The target is the ribonuclease E inhibitor RraB from Micromonospora, possibly just one domain of it: MEQPMGLFSMFTRRRRDDEPVDLDERSPSLGVRYRDLLLMNEIAKRAADLSQPRHVVFYLDAPSEDIGRLIAAEAGTHGFEAGVREPLPEYPGSWTVVCETHTVLTPEFVRDSVDLFEALAERHHADYDGWEAAV

The starting binder is a nanobody, numbered sequentially along its chain: QVQLQESGGGLVQAGGSLRLSCAASRSNFRIFLANWYRQPPGMQRELVATILGARRTEYADSVKGRFTISRDRARNTVYLQMNSLKPEDTGVYYCNAILVDPETDILNDYWGQGTQVTVSS

Here is the predicted structure of the unmutated complex.
Amino acid sequence: MEQPMGLFSMFTRRRRDDEPVDLDERSPSLGVRYRDLLLMNEIAKRAADLSQPRHVVFYLDAPSEDIGRLIAAEAGTHGFEAGVREPLPEYPGSWTVVCETHTVLTPEFVRDSVDLFEALAERHHADYDGWEAAV
Amino acid sequence: QVQLQESGGGLVQAGGSLRLSCAASRSNFRIFLANWYRQPPGMQRELVATILGARRTEYADSVKGRFTISRDRARNTVYLQMNSLKPEDTGVYYCNAILVDPETDILNDYWGQGTQVTVSS
């Protein structure tokens, strides 16, 4: 089994220098969206040791509390601790679904989790709002 | 050539508030990650606040509870809300961000030219 490559080496020089890249496109070798690889790279610059588990959070915005609870329940079946928060004053009518886990941050985990949450958002007419991890 | 542009600095009395803004000079360059630094007179530049990911923020101990970094994705703008300002907060404030060129996919760190904040006692 191959060891995971470093984030910087996984990102570098897979494309011609003059070719634009849509940040929503996926790396051919990893299947991860380029914007997620960029975030992983920035975390790697700040983190002391990526091989250790860390707190990871995924956010969605749901059109109602009931829809948010359905999303949270489904996230729970995938090993996340998930809950629904009341709308922020800036976004009335938008219920935040917070999906948390403690795990090693790998390209495979990020790809599979983003795919899961984008699919959940699409099915429930919610918005996927990105992720973060502790450094 | 694209640049980051800070605004919102100025002279304010201690206890007052200011809101700094940071935007790319070309609106199609997306701000991906952002920091605010400050350089007090005669001192080294120091990190004040950072956005790392969707909603994670981190602050220098000296500004926790008084400063808030935020991002408006629709306006592609990063803010620093500075409350309860002290004379010690005086300095030049710099925005630093990763920008993505939508045509070339080149990622670079960019710095603004800075905006002066002066807090009088």

Every structure and binding outcome here is predicted by computation, and none has been measured.

## Mutant 1: G53M

G53M gives Gly53, in the nanobody's CDR2, a long hydrophobic side chain. The starting design has no reliable placement on the target, so none of its residues has known contacts. The mutation is expected to hurt binding. The mutant cannot be placed either, which leaves the cause open, and the starting design stays.

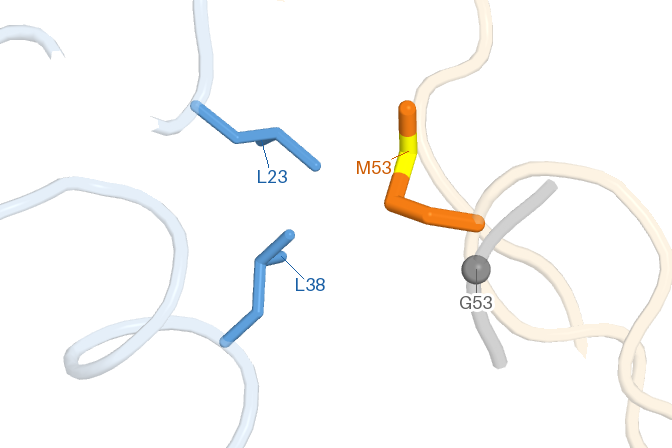
G53M near target Leu23 and Leu38, with the old binder laid onto the new pose, the old side chain gray, the new one orange and target residues blue. Dashes in these pictures mark polar contacts in a single prediction; the text counts only contacts that most of the models share.

## Mutant 2: L52Y/D105E

L52Y/D105E swaps Leu52 in CDR2 for an aromatic residue and lengthens the acidic Asp105 in CDR3. The pair is expected to hurt and is dropped. With the complex still uncertain, neither contacts nor individual effects can be assigned.

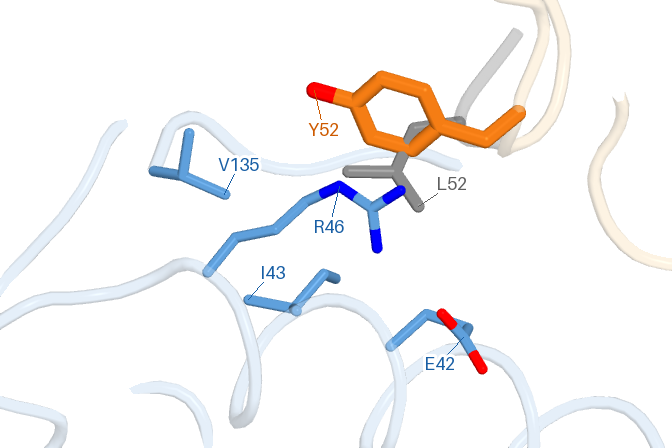
L52Y with target Glu42, Ile43, Arg46 and Val135.

## Mutant 3: F32L

F32L replaces the ring of Phe32, in CDR1, with a smaller aliphatic side chain. This is expected to hurt, so Phe32 stays. Lost hydrophobic surface could be the reason, but there is no dependable structure to check it against.

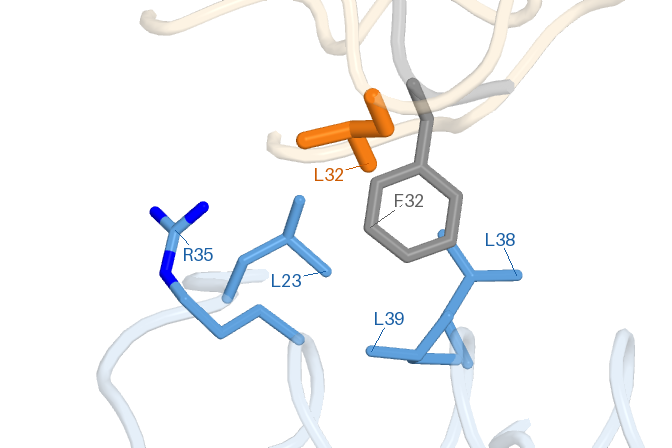
F32L with target Leu23, Arg35, Leu38 and Leu39.

## Mutant 4: L33V

L33V shortens the neighbouring CDR1 residue, Leu33, by one carbon. Predicted binding is about the same, and the mutation is not kept. As both designs lack a settled pose, the tie says little about what this position prefers.

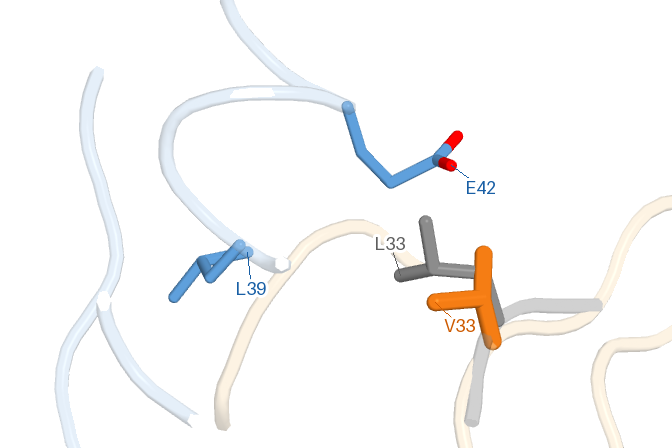
L33V with target Leu39 and Glu42.

## Mutant 5: A54G/P102N

A54G/P102N removes the methyl group of Ala54 in CDR2 and the rigid ring of Pro102 in CDR3. Together they are expected to hurt, and neither is retained. Both could loosen their loops, though no trustworthy contacts support that explanation.

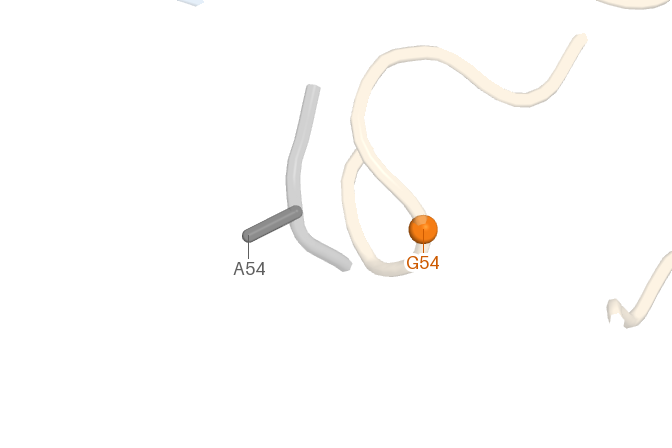
A54G, with the old binder laid onto the new pose and no target residue close enough to draw.

## Mutant 6: N35L/D105W

N35L/D105W turns two polar residues, Asn35 in CDR1 and Asp105 in CDR3, into hydrophobic ones. The combination is expected to hurt. The nanobody still finds no definite site, so the loss goes unexplained, and the starting design remains the best design so far.

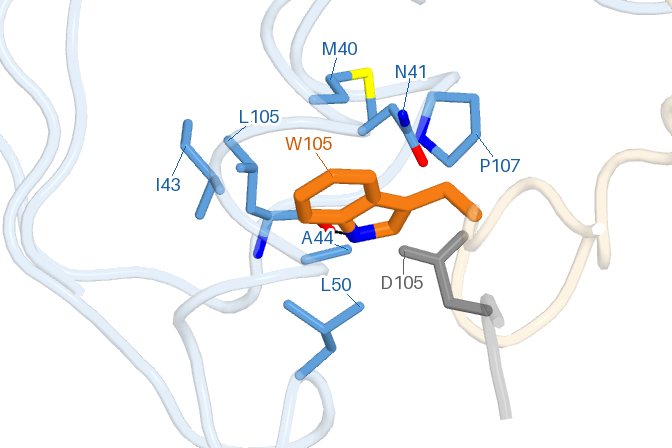
D105W near target Met40, Asn41, Ile43 and Ala44, with the old binder laid onto the new pose.

## Mutant 7: D105N

D105N exchanges the carboxylate of Asp105, which has no known partner, for a neutral amide of almost the same shape. It is expected to help, and this mutant becomes the best design so far.

The nanobody now takes up a well-defined position, with Asn105 resting against target Asp22 and hydrogen-bonding to it. Asp22 belongs to an acidic loop that also includes Asp18, Glu19 and Asp24. An aspartate on the binder would probably be repelled here, whereas asparagine is uncharged and can donate a hydrogen bond.

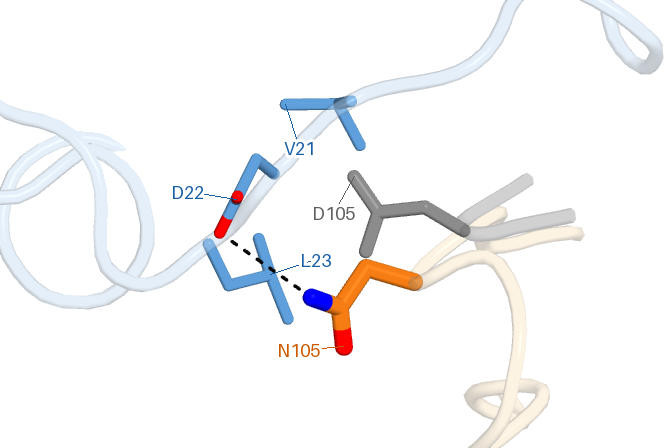
D105N near target Val21, Asp22 and Leu23, with the old binder laid onto the new pose.

## Mutant 8: G53A/N105G

G53A/N105G adds a methyl group in CDR2 and removes a side chain in CDR3. Gly53 only grazes target Leu39, Trp131 and Glu132, while Asn105 makes the hydrogen bond to Asp22. The pair is expected to hurt a great deal and is discarded.

The defined pose disappears. Ala53 may crowd a close approach to the target, or Gly105 may leave CDR3 without a polar anchor. This mutant cannot separate the two.

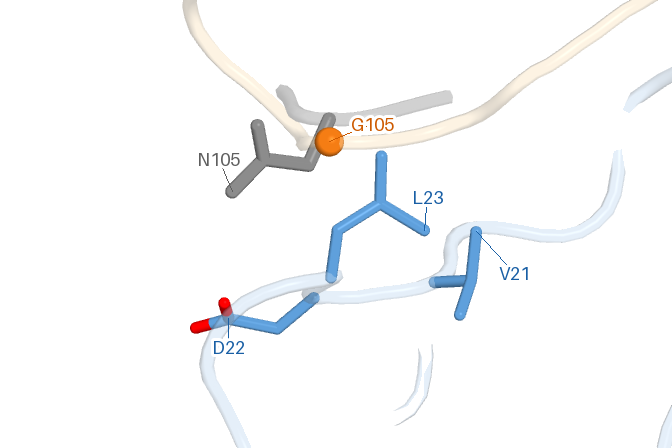
N105G near target Val21, Asp22 and Leu23, with the mutant laid onto the earlier design's pose.

## Mutant 9: A54G

A54G is now made alone, in the design carrying Asn105. Ala54 nestles against Tyr59, Gly130 and Trp131 in the target's strands, and its backbone hydrogen-bonds to that of Trp131. Removing this one methyl group is expected to hurt severely, so Ala54 stays.

The mutant has no reliable placement. Glycine could make the same backbone bond in principle, so the likely costs are lost packing and a floppier loop that holds the bonding geometry less well.

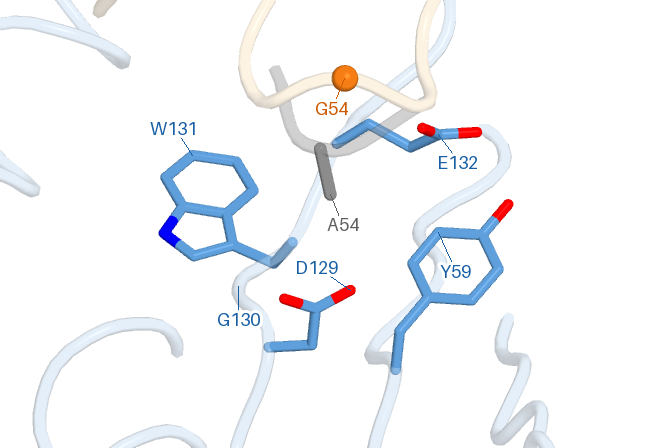
A54G near target Tyr59, Gly130 and Trp131, with the mutant laid onto the earlier design's pose.

## Mutant 10: R55N

R55N puts a short, neutral residue in place of Arg55 in CDR2. The arginine lies against target Tyr59, forms salt bridges with Asp61 and Asp129, and has a backbone hydrogen bond to Glu132. The mutation is expected to hurt greatly and is not kept.

Again the complex becomes uncertain. Asparagine probably has too little reach, and it has no positive charge to offer the two aspartates.

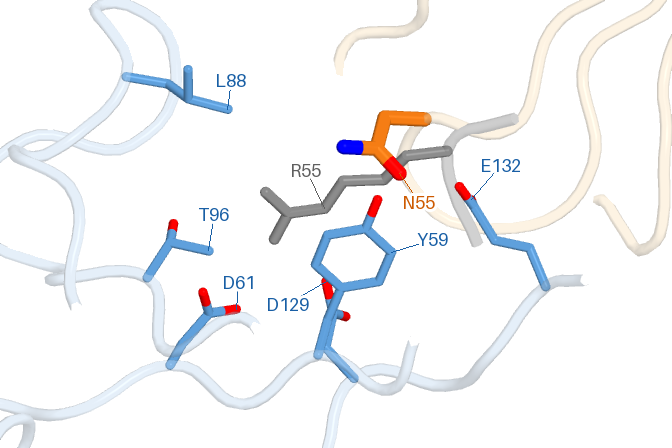
R55N near target Tyr59, Asp61, Asp129 and Glu132, with the mutant laid onto the earlier design's pose.

## Mutant 11: A54P/R55A

A54P/R55A alters both the alanine that pairs with target Trp131 and the arginine that bridges Asp61 and Asp129. It is expected to hurt by a wide margin, leaving the D105N mutant as the best design so far.

No dependable pose survives. Proline restricts the backbone and has no amide hydrogen to donate, which may disrupt pairing with the strand, while alanine cannot form salt bridges. Either change could be enough.

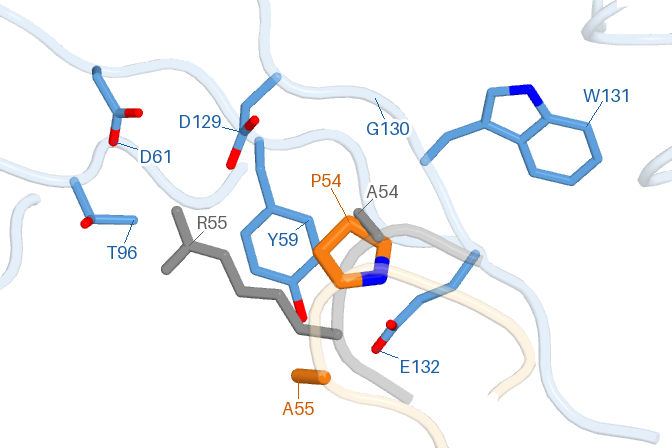
A54P/R55A with target Tyr59, Asp61, Asp129 and Trp131.

## Mutant 12: N105E

N105E substitutes a longer, negatively charged residue for Asn105, the partner of target Asp22. This is expected to hurt, and Asn105 is retained.

Like the starting design with aspartate here, the glutamate mutant cannot be placed with confidence. Two acids of different lengths both falling short of asparagine suggests that charge is the problem beside this acidic loop.

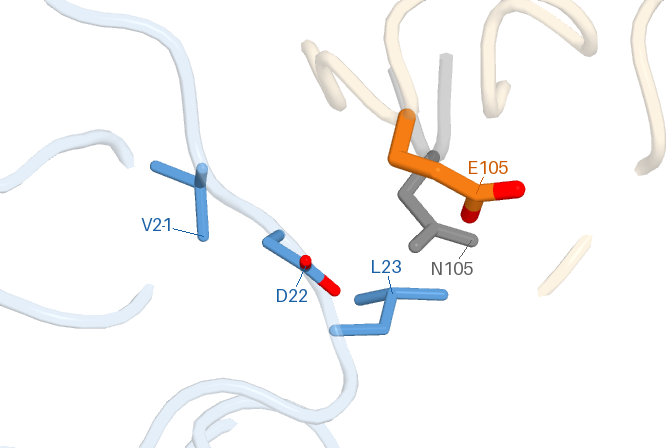
N105E with target Val21, Asp22 and Leu23.

## Mutant 13: L52F/I106N

L52F/I106N changes two hydrophobic contacts. Leu52 in CDR2 sits against the target's helical residues Leu39, Glu42, Ile43 and Arg46, and Ile106 in CDR3 touches target Pro20. The pair is expected to hurt heavily and is set aside.

The nanobody loses its defined position. Phenylalanine may be too bulky against the helix, and asparagine is a poor partner for a nonpolar proline ring, but their separate effects are unknown.

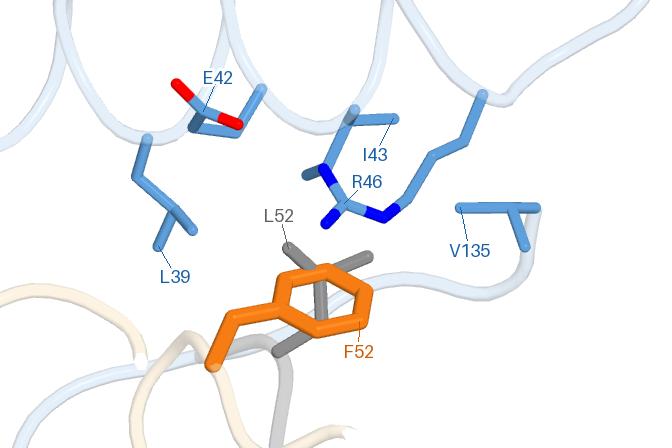
L52F with target Leu39, Glu42, Ile43 and Arg46.

## Mutant 14: P102E/L107G

P102E/L107G makes two changes in CDR3. Pro102 has no consistent contact with the target, whereas Leu107 leans on target Val21, Leu23 and Leu38. The pair is expected to help a great deal, and both mutations join Asn105 in the best design so far.

Glu102 has no lasting target contact either, but Gly107 forms a backbone-to-backbone hydrogen bond with Val21. CDR1 shifts its contacts too: Phe32 gains target Leu23, and Leu33 trades Glu42 for Leu38 and Leu39. Removing the leucine side chain may let CDR3 lie closer along the target's loop while CDR1 takes over the hydrophobic patch. This mutant alone cannot divide the credit between its mutations.

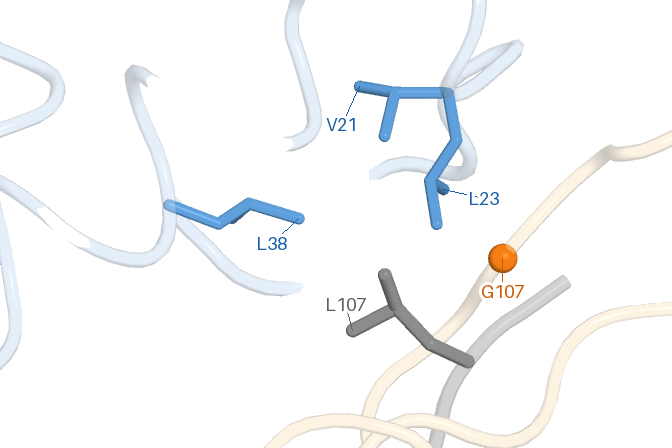
L107G with target Val21, Leu23 and Leu38.

## Mutant 15: G107L

G107L restores the leucine while keeping Glu102, replacing the glycine whose backbone bonds to target Val21. The reversal is expected to hurt substantially, so Gly107 stays.

Leu107 touches target Leu23, but the bond to Val21 is gone, and the binder's Leu33 loses Leu39. This isolates Gly107 as important, since Glu102 cannot sustain the gain without it. A bulky side chain here probably obstructs backbone pairing, costing more than its own packing returns.

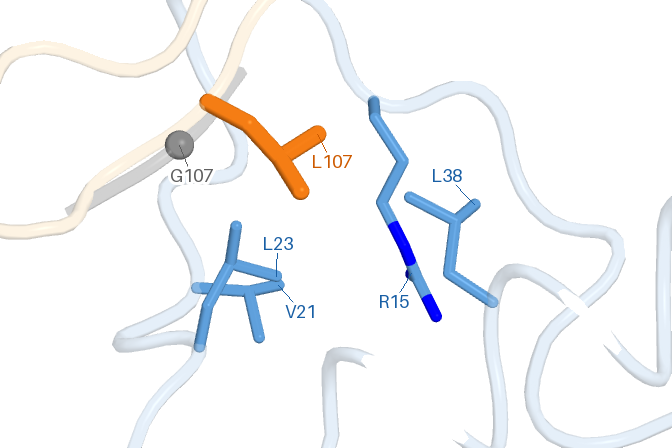
G107L with target Val21, Leu23 and Leu38.

## Mutant 16: N105D/G107L

N105D/G107L returns two CDR3 positions to their starting residues. In the best design so far, Asn105 pairs backbone to backbone with target Leu23 and hydrogen-bonds to Asp24, while Gly107 pairs with Val21. The double reversal is expected to hurt badly and is not adopted.

No reliable pose remains. G107L alone still allows one, so the further loss points to Asp105, consistent with repulsion from the acidic loop.

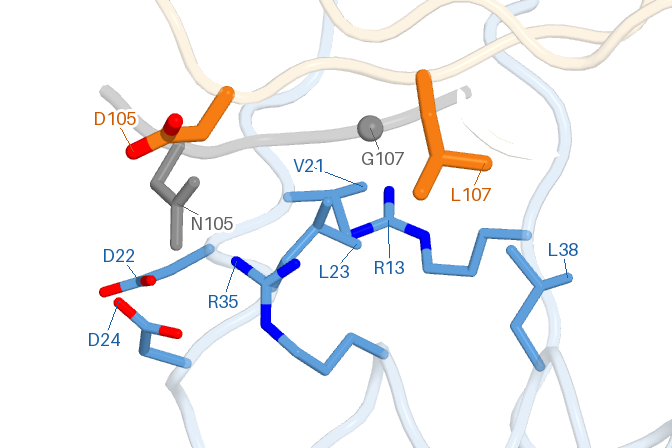
N105D/G107L with target Val21, Asp22, Leu23 and Asp24.

## What RraB wants from a binder

The best design overall is mutant 14, which carries P102E/D105N/L107G. It has a confidently modelled interface and is predicted to bind far better than the starting nanobody: QVQLQESGGGLVQAGGSLRLSCAASRSNFRIFLANWYRQPPGMQRELVATILGARRTEYADSVKGRFTISRDRARNTVYLQMNSLKPEDTGVYYCNAILVDEETNIGNDYWGQGTQVTVSS

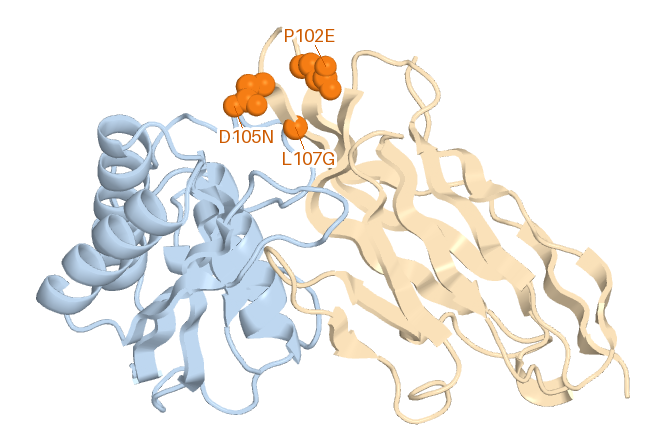
The final complex, with the target pale blue, the binder pale orange and the side chains that differ from the start as orange spheres.

Along the target's loop from Pro20 to Asp24, the predictions favor a CDR3 that can pair through its backbone. That means a neutral hydrogen-bonding residue at binder position 105, such as asparagine, and glycine at 107. Ile106 covers target Pro20, Val21 and Asp22, with Asn108 touching Pro20 and Val100 touching Leu23. Glu102 has no demonstrated role of its own.

At the target's strands, they favor the small side chain of Ala54 against Tyr59, Gly130 and Trp131, and the long, positive Arg55 reaching Asp61 and Asp129. The binder's framework Arg73 also forms a salt bridge with Asp129, while Arg56 and Glu58 extend the contact over target Glu132 to Val135. None of those three was mutated.

On the helical surface, the model has hydrophobic binder residues: Phe32 against Leu23, Arg35 and Leu38, Leu33 against Leu38 and Leu39, and Leu52 against Glu42, Ile43 and Arg46. The binder's Asn35 and Thr50 hydrogen-bond to Arg46. Preferences here are less certain, because the mutations tried came in pairs or before any pose was established.

The predictions argue most clearly against an acid at binder position 105, a leucine at 107, a glycine at 54 and the loss of arginine at 55. Every mutant that enlarges residue 52 or 53 also fares worse, which is weaker evidence but a reason for caution with bulk there.